The starting design was an antibody Fv of 241 residues, set against a carboxypeptidase-like regulatory domain-containing protein from Bacteroidota. Every structure and binding outcome here was computed, and none was measured in an assay.

Target sequence: MVITGKVTDQTTGEALTGVKVALEGSDMKAYTDFDGVFRFENVKPGEYDLTATFISYNRNEVHKFNPGRDGTHLEIKMQTAY

Starting design: VH: QVQLVQSGAEVKKPGSSVKVSCKASGGTLGILVVSWVRQAPGQGLEWMGWILVVDGKANYAQKFQGRVIITADESSNTAYMELNSLKSEDTAVYYCAKYQYLRDPKNPPHRSLVEQIWGQGTMVTVSS VL: DIVLTQTPLSLPVSLGDQASISCRSSQSLLYSGGYSSLHWYLQKPGQSPKLLIYKASLRLSGVPDRFSGSGSGTDFTLKISRVEAEDLGVYFCSQRKQSHPLTFGAGTKLELK

Folding the sequences together gives this model.
């Protein structure tokens, strides 16, 4: 199955390019594209943690995500590190 | 502070190709994105495309799709733009510009990716 | 593509004048946070463009405070309160709205009368 998502700046709503998104519990990682979109293909059913890491932003964590239960699209809003 | 230094001016014949280099000095090529913009004599600015340096993925303006190749080499700290099948209309100054995370001391919560560092430009003249 | 229309295209001034340059976007440039993705550059003769104002109104560090930007959504203005010789050149607005190619206005040439 495919998981997609979008990463934006929480304050401005601006799409964030180059954010590293890791699907924890697997070896999968992706970088957001020029529209702030990331994509994981061939994801097996299960429960995952996701982390989003970007320079000068607080690490964002999504816990216990199950694409079969929660849907296959994520919205991640990142907060700048002060 | 990072500076972008571009390769020298070139004179090319129609149908040939040009490859312009853009080297970062005083730091690394950048965290995220290098953009290419051109300016024909006496005209405005035209965006050609950009590259996400970390994964090497480029995106091109539709006008240039199929003729332009944008690459980056982190080991040499250099980005490249190659324009193929040159025409006289491609005569222009070609700029690289780096998106940099903007740290604004006056507005600390406002961190934006904008093109704030530009190379000096490379004149490419296409004539028979 | 998002079209940016600048007016005027040529702006003759005397040193010390106030100058005002308009940029109108064919589509709203608002983000959900209330900022607009409109930026202003100055290109002096023989030089690359230099960023002055980002997100419509935020002045880049080192830019004199005689420069101010205003507007939101589709209508934007750059003002220079007292024009100095170093301010002469061509001013461009640009936009970077996500999912759109980057575009620029045609430019406004600020020149001496």
């Amino acid at each position: 199955m495919v998981i997609t998502g979008k990463v934006t700046d929480q304050t401005t709503g601006e799409a964030l390019t180059g954010v590293k998104v890791a699907l924890e519990g697997s070896d999968m990682k992706a970088y957001t594209d020029f529209d702030g979109v990331f994509r994981f293909e061939n994801v097996k059913p299960g429960e995952y943690d996701l982390t989003a890491t970007f320079i000068s932003y607080n690490r964002n964590e999504v816990h216990k995500f199950n694409p079969g239960r929660d849907g296959t699209h994520l919205e991640i809003k990142m907060q700048t590190a002060y | 502070q990072v500076q972008l230094v571009q390769s020298g001016a070139e004179v090319k014949k129609p149908g040939s190709s040009v490859k312009v280099s853009c080297k970062a000095s005083g730091g690394t090529l950048g965290i995220l994105v290098v953009s290419w913009v051109r300016q024909a004599p006496g005209q405005g600015l035209e965006w050609m495309g950009w590259i996400l340096v970390v994964d090497g993925k480029a995106n091109y303006a539709q006008k240039f799709q199929g003729r332009v190749i944008i690459t980056a080499d982190e080991s040499s700290n250099t980005a490249y733009m190659e324009l193929n099948s040159l025409k006289s209309e491609d005569t222009a100054v070609y700029y690289c510009a780096k998106y940099q995370y903007l740290r604004d001391p006056k507005n600390p919560p406002h961190r934006s990716l904008v093109e704030q560092i530009w190379g000096q430009g490379t004149m490419v003249t296409v004539s028979s | 593509d998002i079209v940016l229309t600048q007016t005027p295209l040529s702006l003759p001034v005397s040193l010390g004048d106030q100058a005002s340059i308009s940029c109108r976007s064919s589509q709203s440039l608002l983000y959900s946070g209330g900022y607009s993705s409109l930026h202003w550059y100055l290109q002096k003769p023989g030089q690359s463009p230099k960023l002055l104002i980002y997100k419509a109104s935020l002045r880049l560090s080192g830019v004199p405070d005689r420069f101010s930007g205003s507007g939101s959504g589709t209508d934007f203005t750059l003002k220079i309160s007292r024009v100095e010789a170093e301010d002469l050149g061509v001013y461009f607005c640009s936009q970077r709205k996500q999912s759109h190619p980057l575009t620029f206005g045609a430019g406004t040439k600020l020149e001496l009368k």

Numbering is sequential along each chain, with H: and L: marking the antibody's heavy and light chains and no prefix marking the target.

The heavy chain made mostly nonpolar contacts. H:Val33, H:Trp50 and H:Asn59 gathered around Phe34, H:Leu32 and H:Leu113 lay against Phe54, and H:Tyr101 and H:Arg111 met Ser56. The light chain was more polar, with L:Lys55 and L:Arg96 forming salt bridges to Glu14 and L:Ser99 hydrogen bonding to Asp35.

## Mutant 1: H:Val33Arg

With H:Val33Arg, predicted binding suffered badly. The CDR-H1 valine had rested against Phe34, and with arginine there the complex could not be placed reliably. A long, charged side chain probably fitted poorly where a small nonpolar one had met an aromatic ring. The starting design remained the running best.

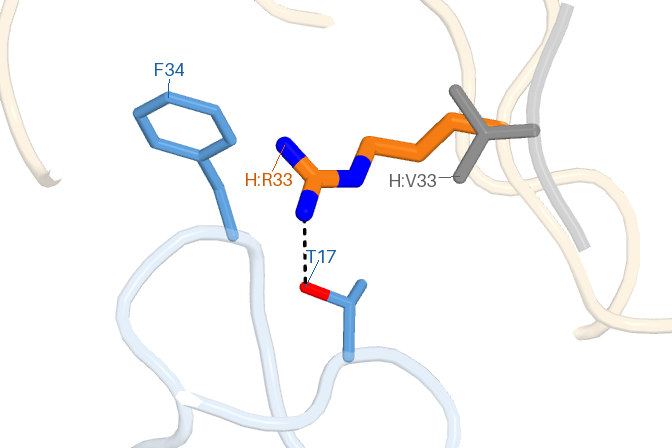
H:Val33Arg near Thr17 and Phe34, with the old side chain gray, the new one orange and target residues blue. These views use one predicted model apiece and draw its polar contacts as dashes; a bond that most other predictions lack is treated as absent in the text.

## Mutant 2: H:Leu32Ile + H:Pro108His

The H:Leu32Ile + H:Pro108His variant and the running best were predicted to bind about the same. Isoleucine lost the leucine's contact with Phe54, while histidine in CDR-H3 reached Tyr82, where proline had made no lasting contact. H:Tyr101 gained a hydrogen bond to the Thr17 backbone, and L:Ser99 lost one to Asp35. Gains and losses may have cancelled, and neither substitution was kept.

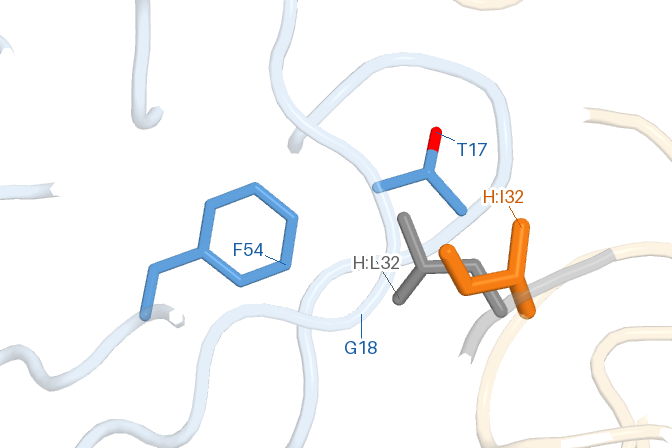
H:Leu32Ile with Thr17, Gly18 and Phe54.

## Mutant 3: H:Leu32His + H:Leu52Phe

In terms of predicted binding, H:Leu32His + H:Leu52Phe was a step backward. Histidine gave up the Phe54 contact, while the larger phenylalanine in CDR-H2 kept Gly18 and added Tyr31. H:Tyr101 and H:Leu113 also gained contacts, so the interface changes did not readily explain the decline. Both substitutions were dropped.

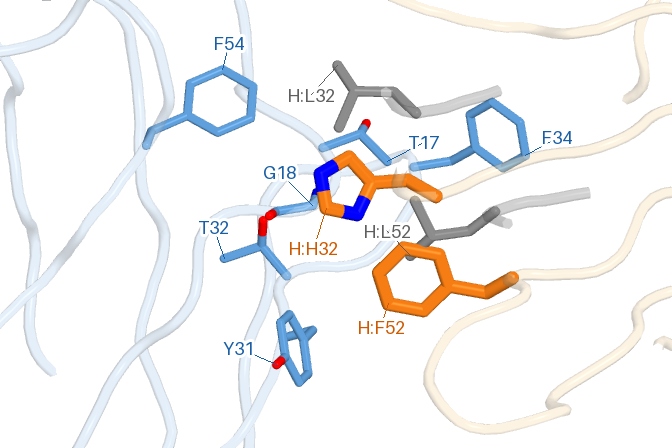
H:Leu32His and H:Leu52Phe with Gly18, Tyr31, Phe34 and Phe54.

## Mutant 4: H:Glu115Met

With H:Glu115Met in place, the target was predicted to be engaged better than by the running best. Neither side chain at this CDR-H3 position held a steady target contact, but the pose shifted. H:Ile31 met Tyr31, H:Leu32 met Thr17, and H:Leu52 moved from Gly18 to Asp33, while H:Asn59 left Phe34 and L:Ser99 lost a hydrogen bond to Asp35.

The effect was presumably indirect, perhaps through the loop's shape or the removal of a negative charge from a binder facing an acidic surface. This became the running best.

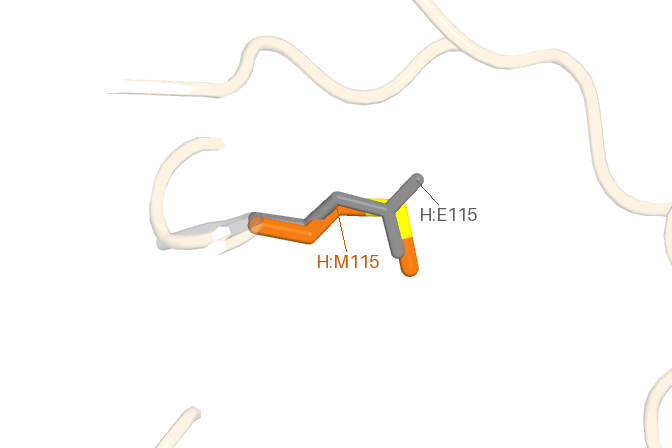
H:Glu115Met, with the old binder laid onto the new pose and no target residue close enough to draw.

## Mutant 5: H:Leu32Tyr

The sequence containing H:Leu32Tyr was predicted to bind with essentially unchanged tightness. Tyrosine kept the leucine's contact with Thr17 and extended to Gly18, but neighboring H:Ile31 lost Tyr31. There seemed to be room for a ring without any net reward, so leucine stayed.

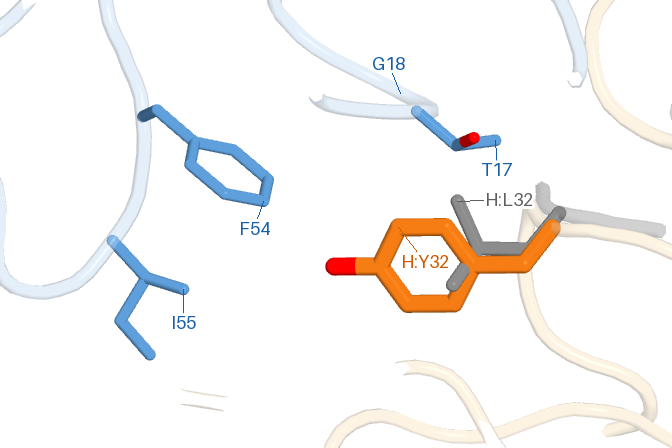
H:Leu32Tyr with Thr17, Gly18, Phe54 and Ile55.

## Mutant 6: H:Tyr101Asn

Binding-wise, the H:Tyr101Asn variant was predicted to be impaired. In the running best, this CDR-H3 tyrosine lay against Thr17 and Phe54 and hydrogen bonded to the Thr17 backbone. Asparagine only grazed the two. It can form hydrogen bonds, but it was probably too short to make this one, and it was not kept.

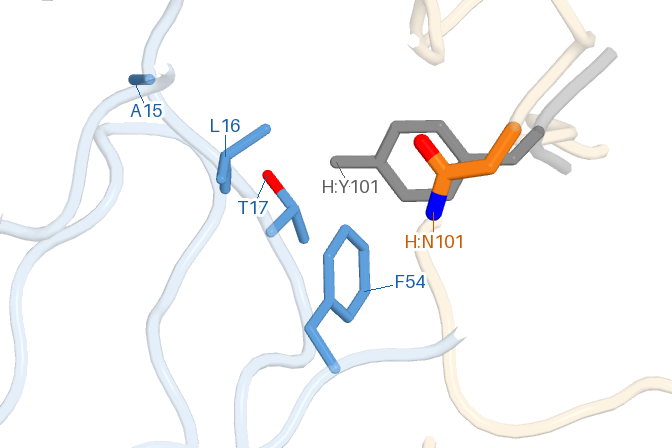
H:Tyr101Asn with Ala15, Leu16, Thr17 and Phe54.

## Mutant 7: H:Tyr101Phe + H:Asn107Gly

With H:Tyr101Phe + H:Asn107Gly, predicted binding suffered. Phenylalanine settled against Phe54 and Ile55 but, having no hydroxyl, lost the bond to Thr17. Position H:107 made no steady contact either way. Nearby, H:His110 lost its hydrogen bond to Asp9 and traded Thr80 for Thr12, and H:Leu113 left Thr17. The missing hydroxyl or a loop loosened by glycine could have been responsible, and the pair was discarded.

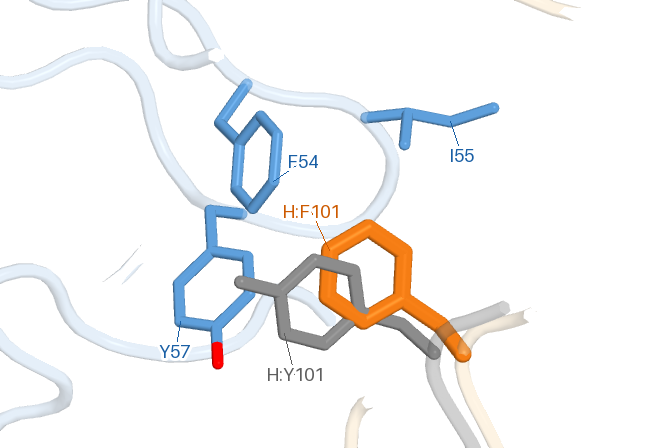
H:Tyr101Phe with Phe54, Ile55 and Tyr57, the old binder laid onto the new pose.

## Mutant 8: H:Leu32Phe + L:Tyr31Val

Set against the running best, the H:Leu32Phe + L:Tyr31Val variant was predicted to bind more weakly. Phenylalanine lost the leucine's contact with Thr17. In CDR-L1, tyrosine had only brushed Thr12, and valine only brushed Glu14. New contacts elsewhere, with Gly18 and Thr12, apparently did not compensate. The cost could not be assigned to either substitution, and neither was kept.

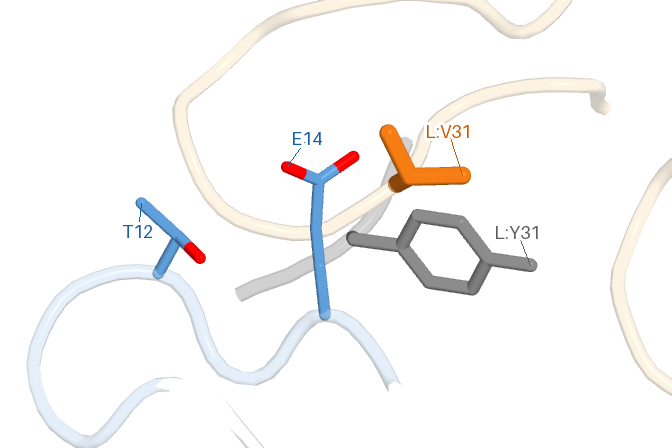
L:Tyr31Val with Thr12 and Glu14.

## Mutant 9: H:Leu113Lys

In terms of predicted binding, H:Leu113Lys was a step backward from the running best. The CDR-H3 leucine had packed against Thr17 and Phe34. Lysine still touched Phe34 and formed hydrogen bonds with Glu14, Ala15, Thr17 and Phe34, but H:Ile31, H:Leu52 and H:Pro109 each lost a contact. A charged group must shed water to enter an interface, and the new bonds may not have repaid that cost. Leucine stayed.

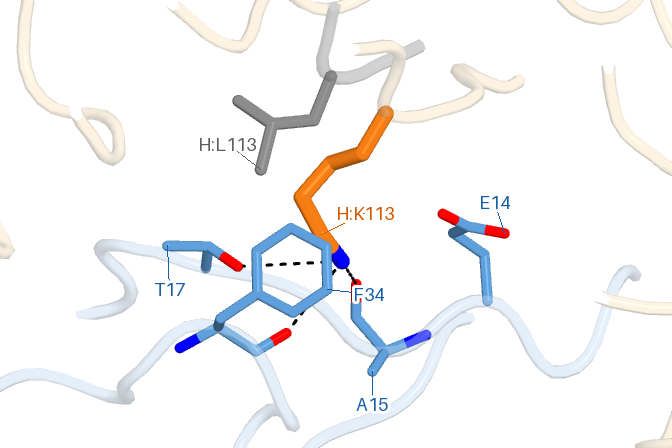
H:Leu113Lys with Glu14, Ala15, Thr17 and Phe34.

## Mutant 10: H:Val54Ile + H:Arg111Leu

With H:Val54Ile + H:Arg111Leu in place, the model had the target engaged better than before. Isoleucine in CDR-H2 kept the valine's contact with Tyr31. In CDR-H3, arginine's hydrogen bond to Ser56 gave way to leucine lying against Phe54 and Tyr57. H:His110 also gained Thr12, and H:Ile31 lost Tyr31.

A nonpolar side chain plausibly suited those two aromatic rings, although neither substitution was tried alone. Both were carried into the new running best.

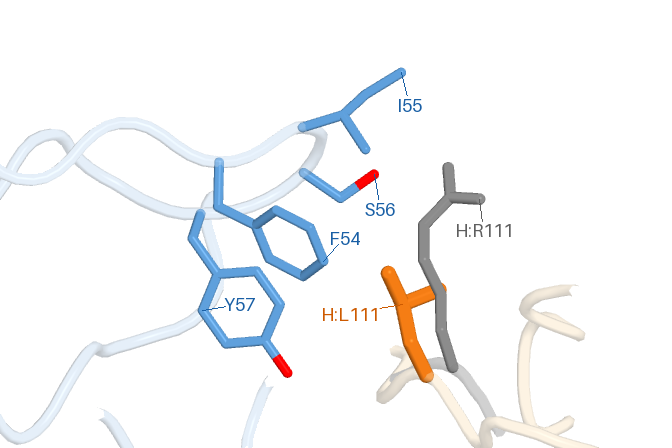
H:Arg111Leu with Phe54, Ile55, Ser56 and Tyr57.

## Mutant 11: H:Leu52Ser

The sequence containing H:Leu52Ser was predicted to bind the target more loosely. Leucine had rested against Asp33, whereas serine held no steady contact. Even beside an acidic residue, filling the space seemed to matter more than offering a hydroxyl. Leucine was retained.

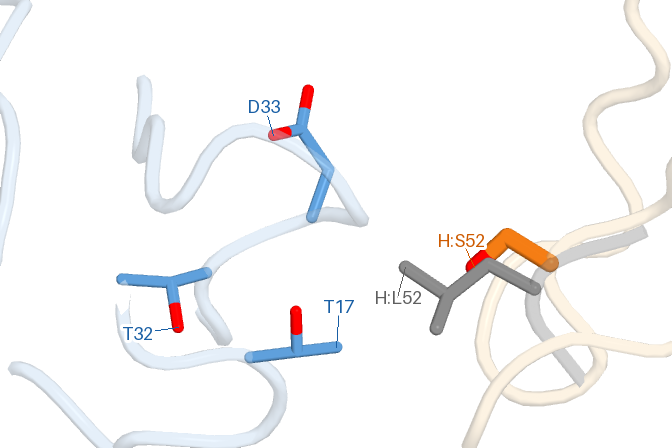
H:Leu52Ser with Thr17, Thr32 and Asp33.

## Mutant 12: L:Ser32Asp

Binding-wise, the L:Ser32Asp variant was about unchanged in the prediction. The CDR-L1 serine had hydrogen bonded to the backbone of Thr12 and Gly13. Aspartate instead packed against Thr12 and made a backbone-to-backbone bond with it. This looked like an even trade, and serine stayed.

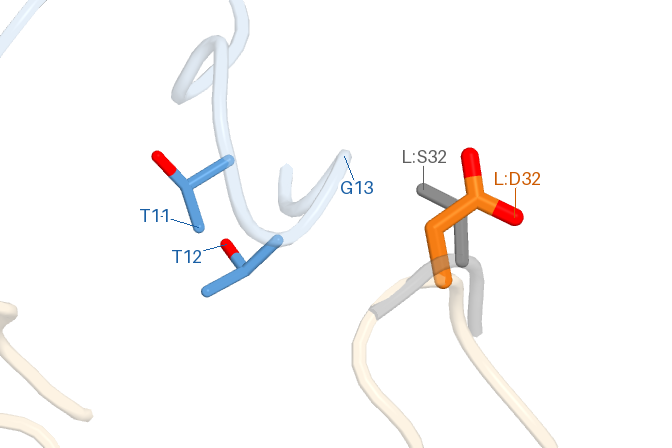
L:Ser32Asp with Thr11, Thr12 and Gly13.

## Mutant 13: H:Tyr101Thr

With H:Tyr101Thr, predicted binding suffered severely. The bond to the Thr17 backbone and the contact with Phe54 both vanished, and the only gain was H:Trp50 meeting Asp33. Threonine has a hydroxyl, but it sits close to the main chain, probably too far back to stand in for tyrosine's. The running best was unchanged.

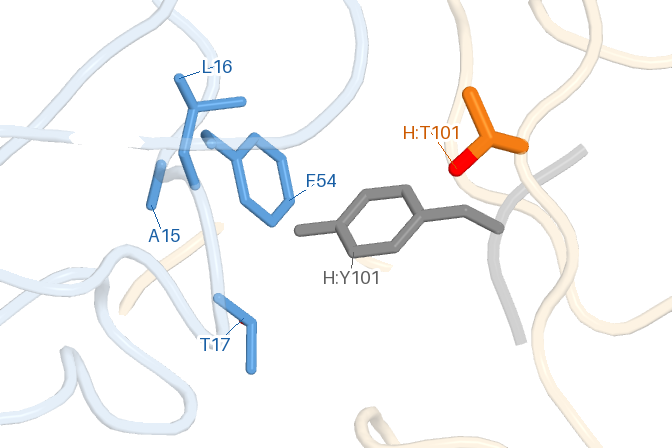
H:Tyr101Thr with Ala15, Leu16, Thr17 and Phe54.

## Mutant 14: H:Tyr101Trp

Compared with the running best, the H:Tyr101Trp variant was predicted to bind more weakly. Tryptophan kept Phe54 and added Leu16, but lost the Thr17 hydrogen bond. H:Leu111 also came off Tyr57, and H:Leu113 off Thr17. Aromatic bulk alone was apparently not enough: every replacement tried here lacked that bond, which suggested that tyrosine's reach and hydroxyl worked together. Tyrosine stayed.

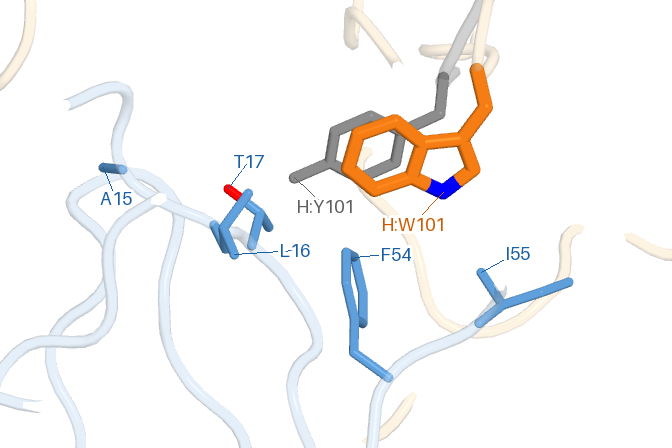
H:Tyr101Trp with Leu16, Thr17, Phe54 and Ile55.

## Mutant 15: L:Arg96Asn

For predicted binding, L:Arg96Asn was a step backward. In the running best, this CDR-L3 arginine lay against Phe34, hydrogen bonded to its backbone and formed a salt bridge with Asp35. Asparagine kept only the packing, and H:Leu111, L:Tyr35 and L:Gln98 each lost a contact too. The site appeared to need arginine's length and charge, so it was retained.

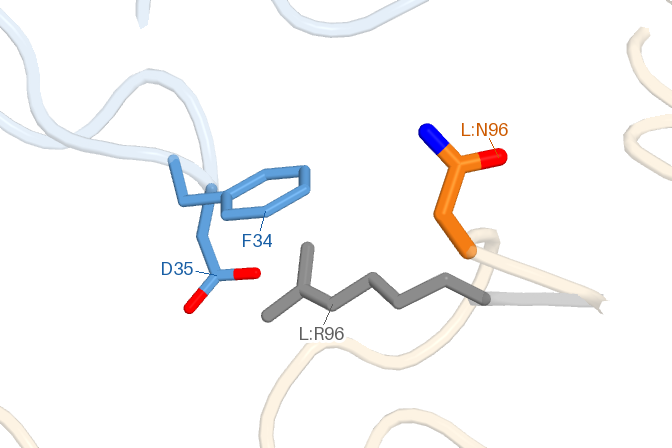
L:Arg96Asn with Phe34 and Asp35.

## Mutant 16: H:Arg103Glu + L:Gln98Ser

With H:Arg103Glu + L:Gln98Ser in place, the target was predicted to be engaged less well. The CDR-H3 arginine had hydrogen bonded to Ser56, and glutamate found no steady partner. In CDR-L3, serine preserved glutamine's bond to Lys6, while H:Leu111 gained a backbone bond to Tyr57. The charge reversal was the likelier cause, though it was not isolated. Neither substitution was kept.

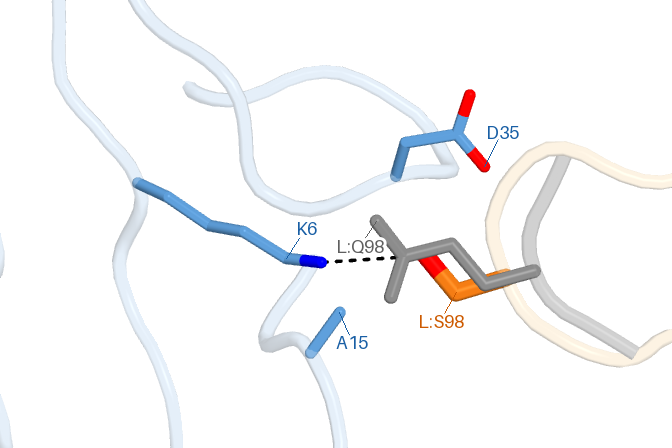
L:Gln98Ser with Lys6, Ala15 and Asp35.

## Mutant 17: L:Tyr35Arg

The sequence containing L:Tyr35Arg was predicted to bind the target more tightly. The CDR-L1 tyrosine had touched Thr12, whereas arginine made no steady contact. The gains appeared in CDR-H3: H:His110 packed against Asp9, H:Leu111 made a backbone hydrogen bond to Tyr57, and H:Ser112 bonded to Glu14. The substitution may have let that loop settle, or added attraction toward the acidic surface. It became the running best.

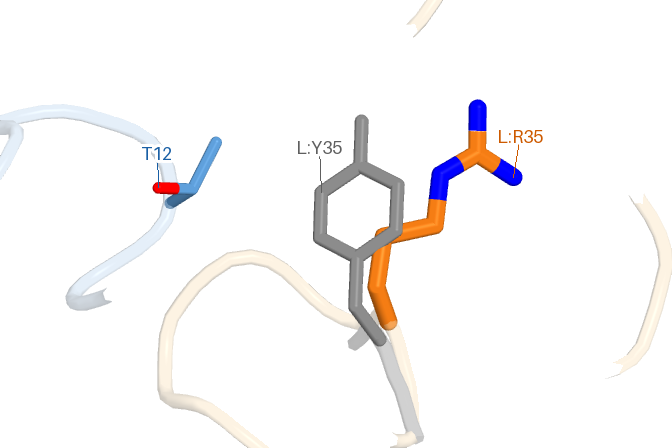
L:Tyr35Arg with Thr12.

## Mutant 18: H:Tyr99Asn + H:Leu111Val

Binding-wise, the H:Tyr99Asn + H:Leu111Val variant was predicted to be impaired. Asparagine lost the CDR-H3 tyrosine's contact with Phe34. Valine still touched Tyr57 but lost the backbone bond to it, along with Phe54. H:Leu32, H:Leu52 and H:His110 also lost interactions, while L:Ser32 gained a hold on Thr12. Shrinking two side chains probably left the target's aromatic rings less well covered, and the pair was dropped.

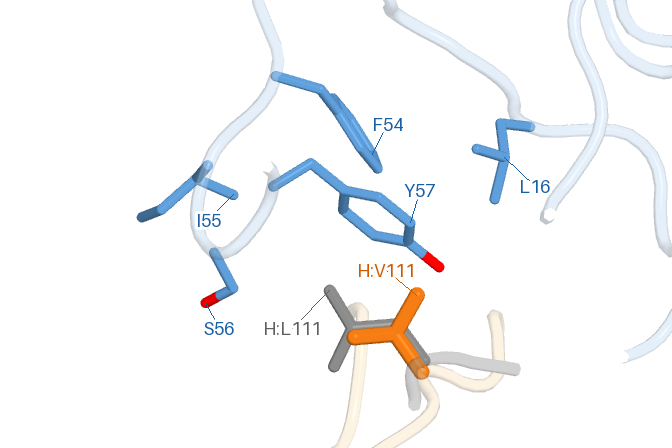
H:Leu111Val with Leu16, Phe54, Ser56 and Tyr57.

## The resulting design

The overall best was mutant 17, carrying H:Val54Ile + H:Arg111Leu + H:Glu115Met + L:Tyr35Arg. It was predicted to bind far better than the starting design, with moderate confidence in the modelled interface.

Final design: VH: QVQLVQSGAEVKKPGSSVKVSCKASGGTLGILVVSWVRQAPGQGLEWMGWILVIDGKANYAQKFQGRVIITADESSNTAYMELNSLKSEDTAVYYCAKYQYLRDPKNPPHLSLVMQIWGQGTMVTVSS VL: DIVLTQTPLSLPVSLGDQASISCRSSQSLLYSGGRSSLHWYLQKPGQSPKLLIYKASLRLSGVPDRFSGSGSGTDFTLKISRVEAEDLGVYFCSQRKQSHPLTFGAGTKLELK

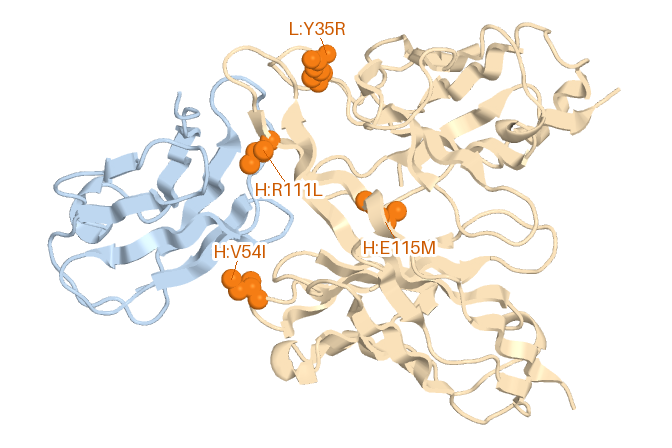
The whole final complex, with the target pale blue, the binder pale orange and the side chains that differ from the start as orange spheres.

## What this target wants

The predictions favored close, largely nonpolar cover for the target's aromatic rings. Phe34 was surrounded by a small H:Val33, aromatic H:Trp50 and H:Tyr99, and H:Leu113. Phe54 and Tyr57 were served by H:Leu111, and Tyr31 by H:Ile54, two residues that arrived together. H:Leu52 supplied useful bulk against Asp33.

They also favored well-placed polar groups. The clearest were tyrosine at H:101, spanning Phe54 and the Thr17 backbone, and arginine at L:96, joining Phe34 and Asp35. H:His110 met Asp9, while H:Ser112 and L:Lys55 met Glu14. H:Asp104 remained close to Glu14, a possible repulsion left untested.

The predictions disfavored positive charges at H:33 and H:113, shorter side chains at H:52 and L:96, and every replacement tried at H:101. H:32 and L:32 tolerated some variation. Methionine at H:115 and arginine at L:35 were both favored without steadily touching the target, so positions just outside the contact surface deserve attention too.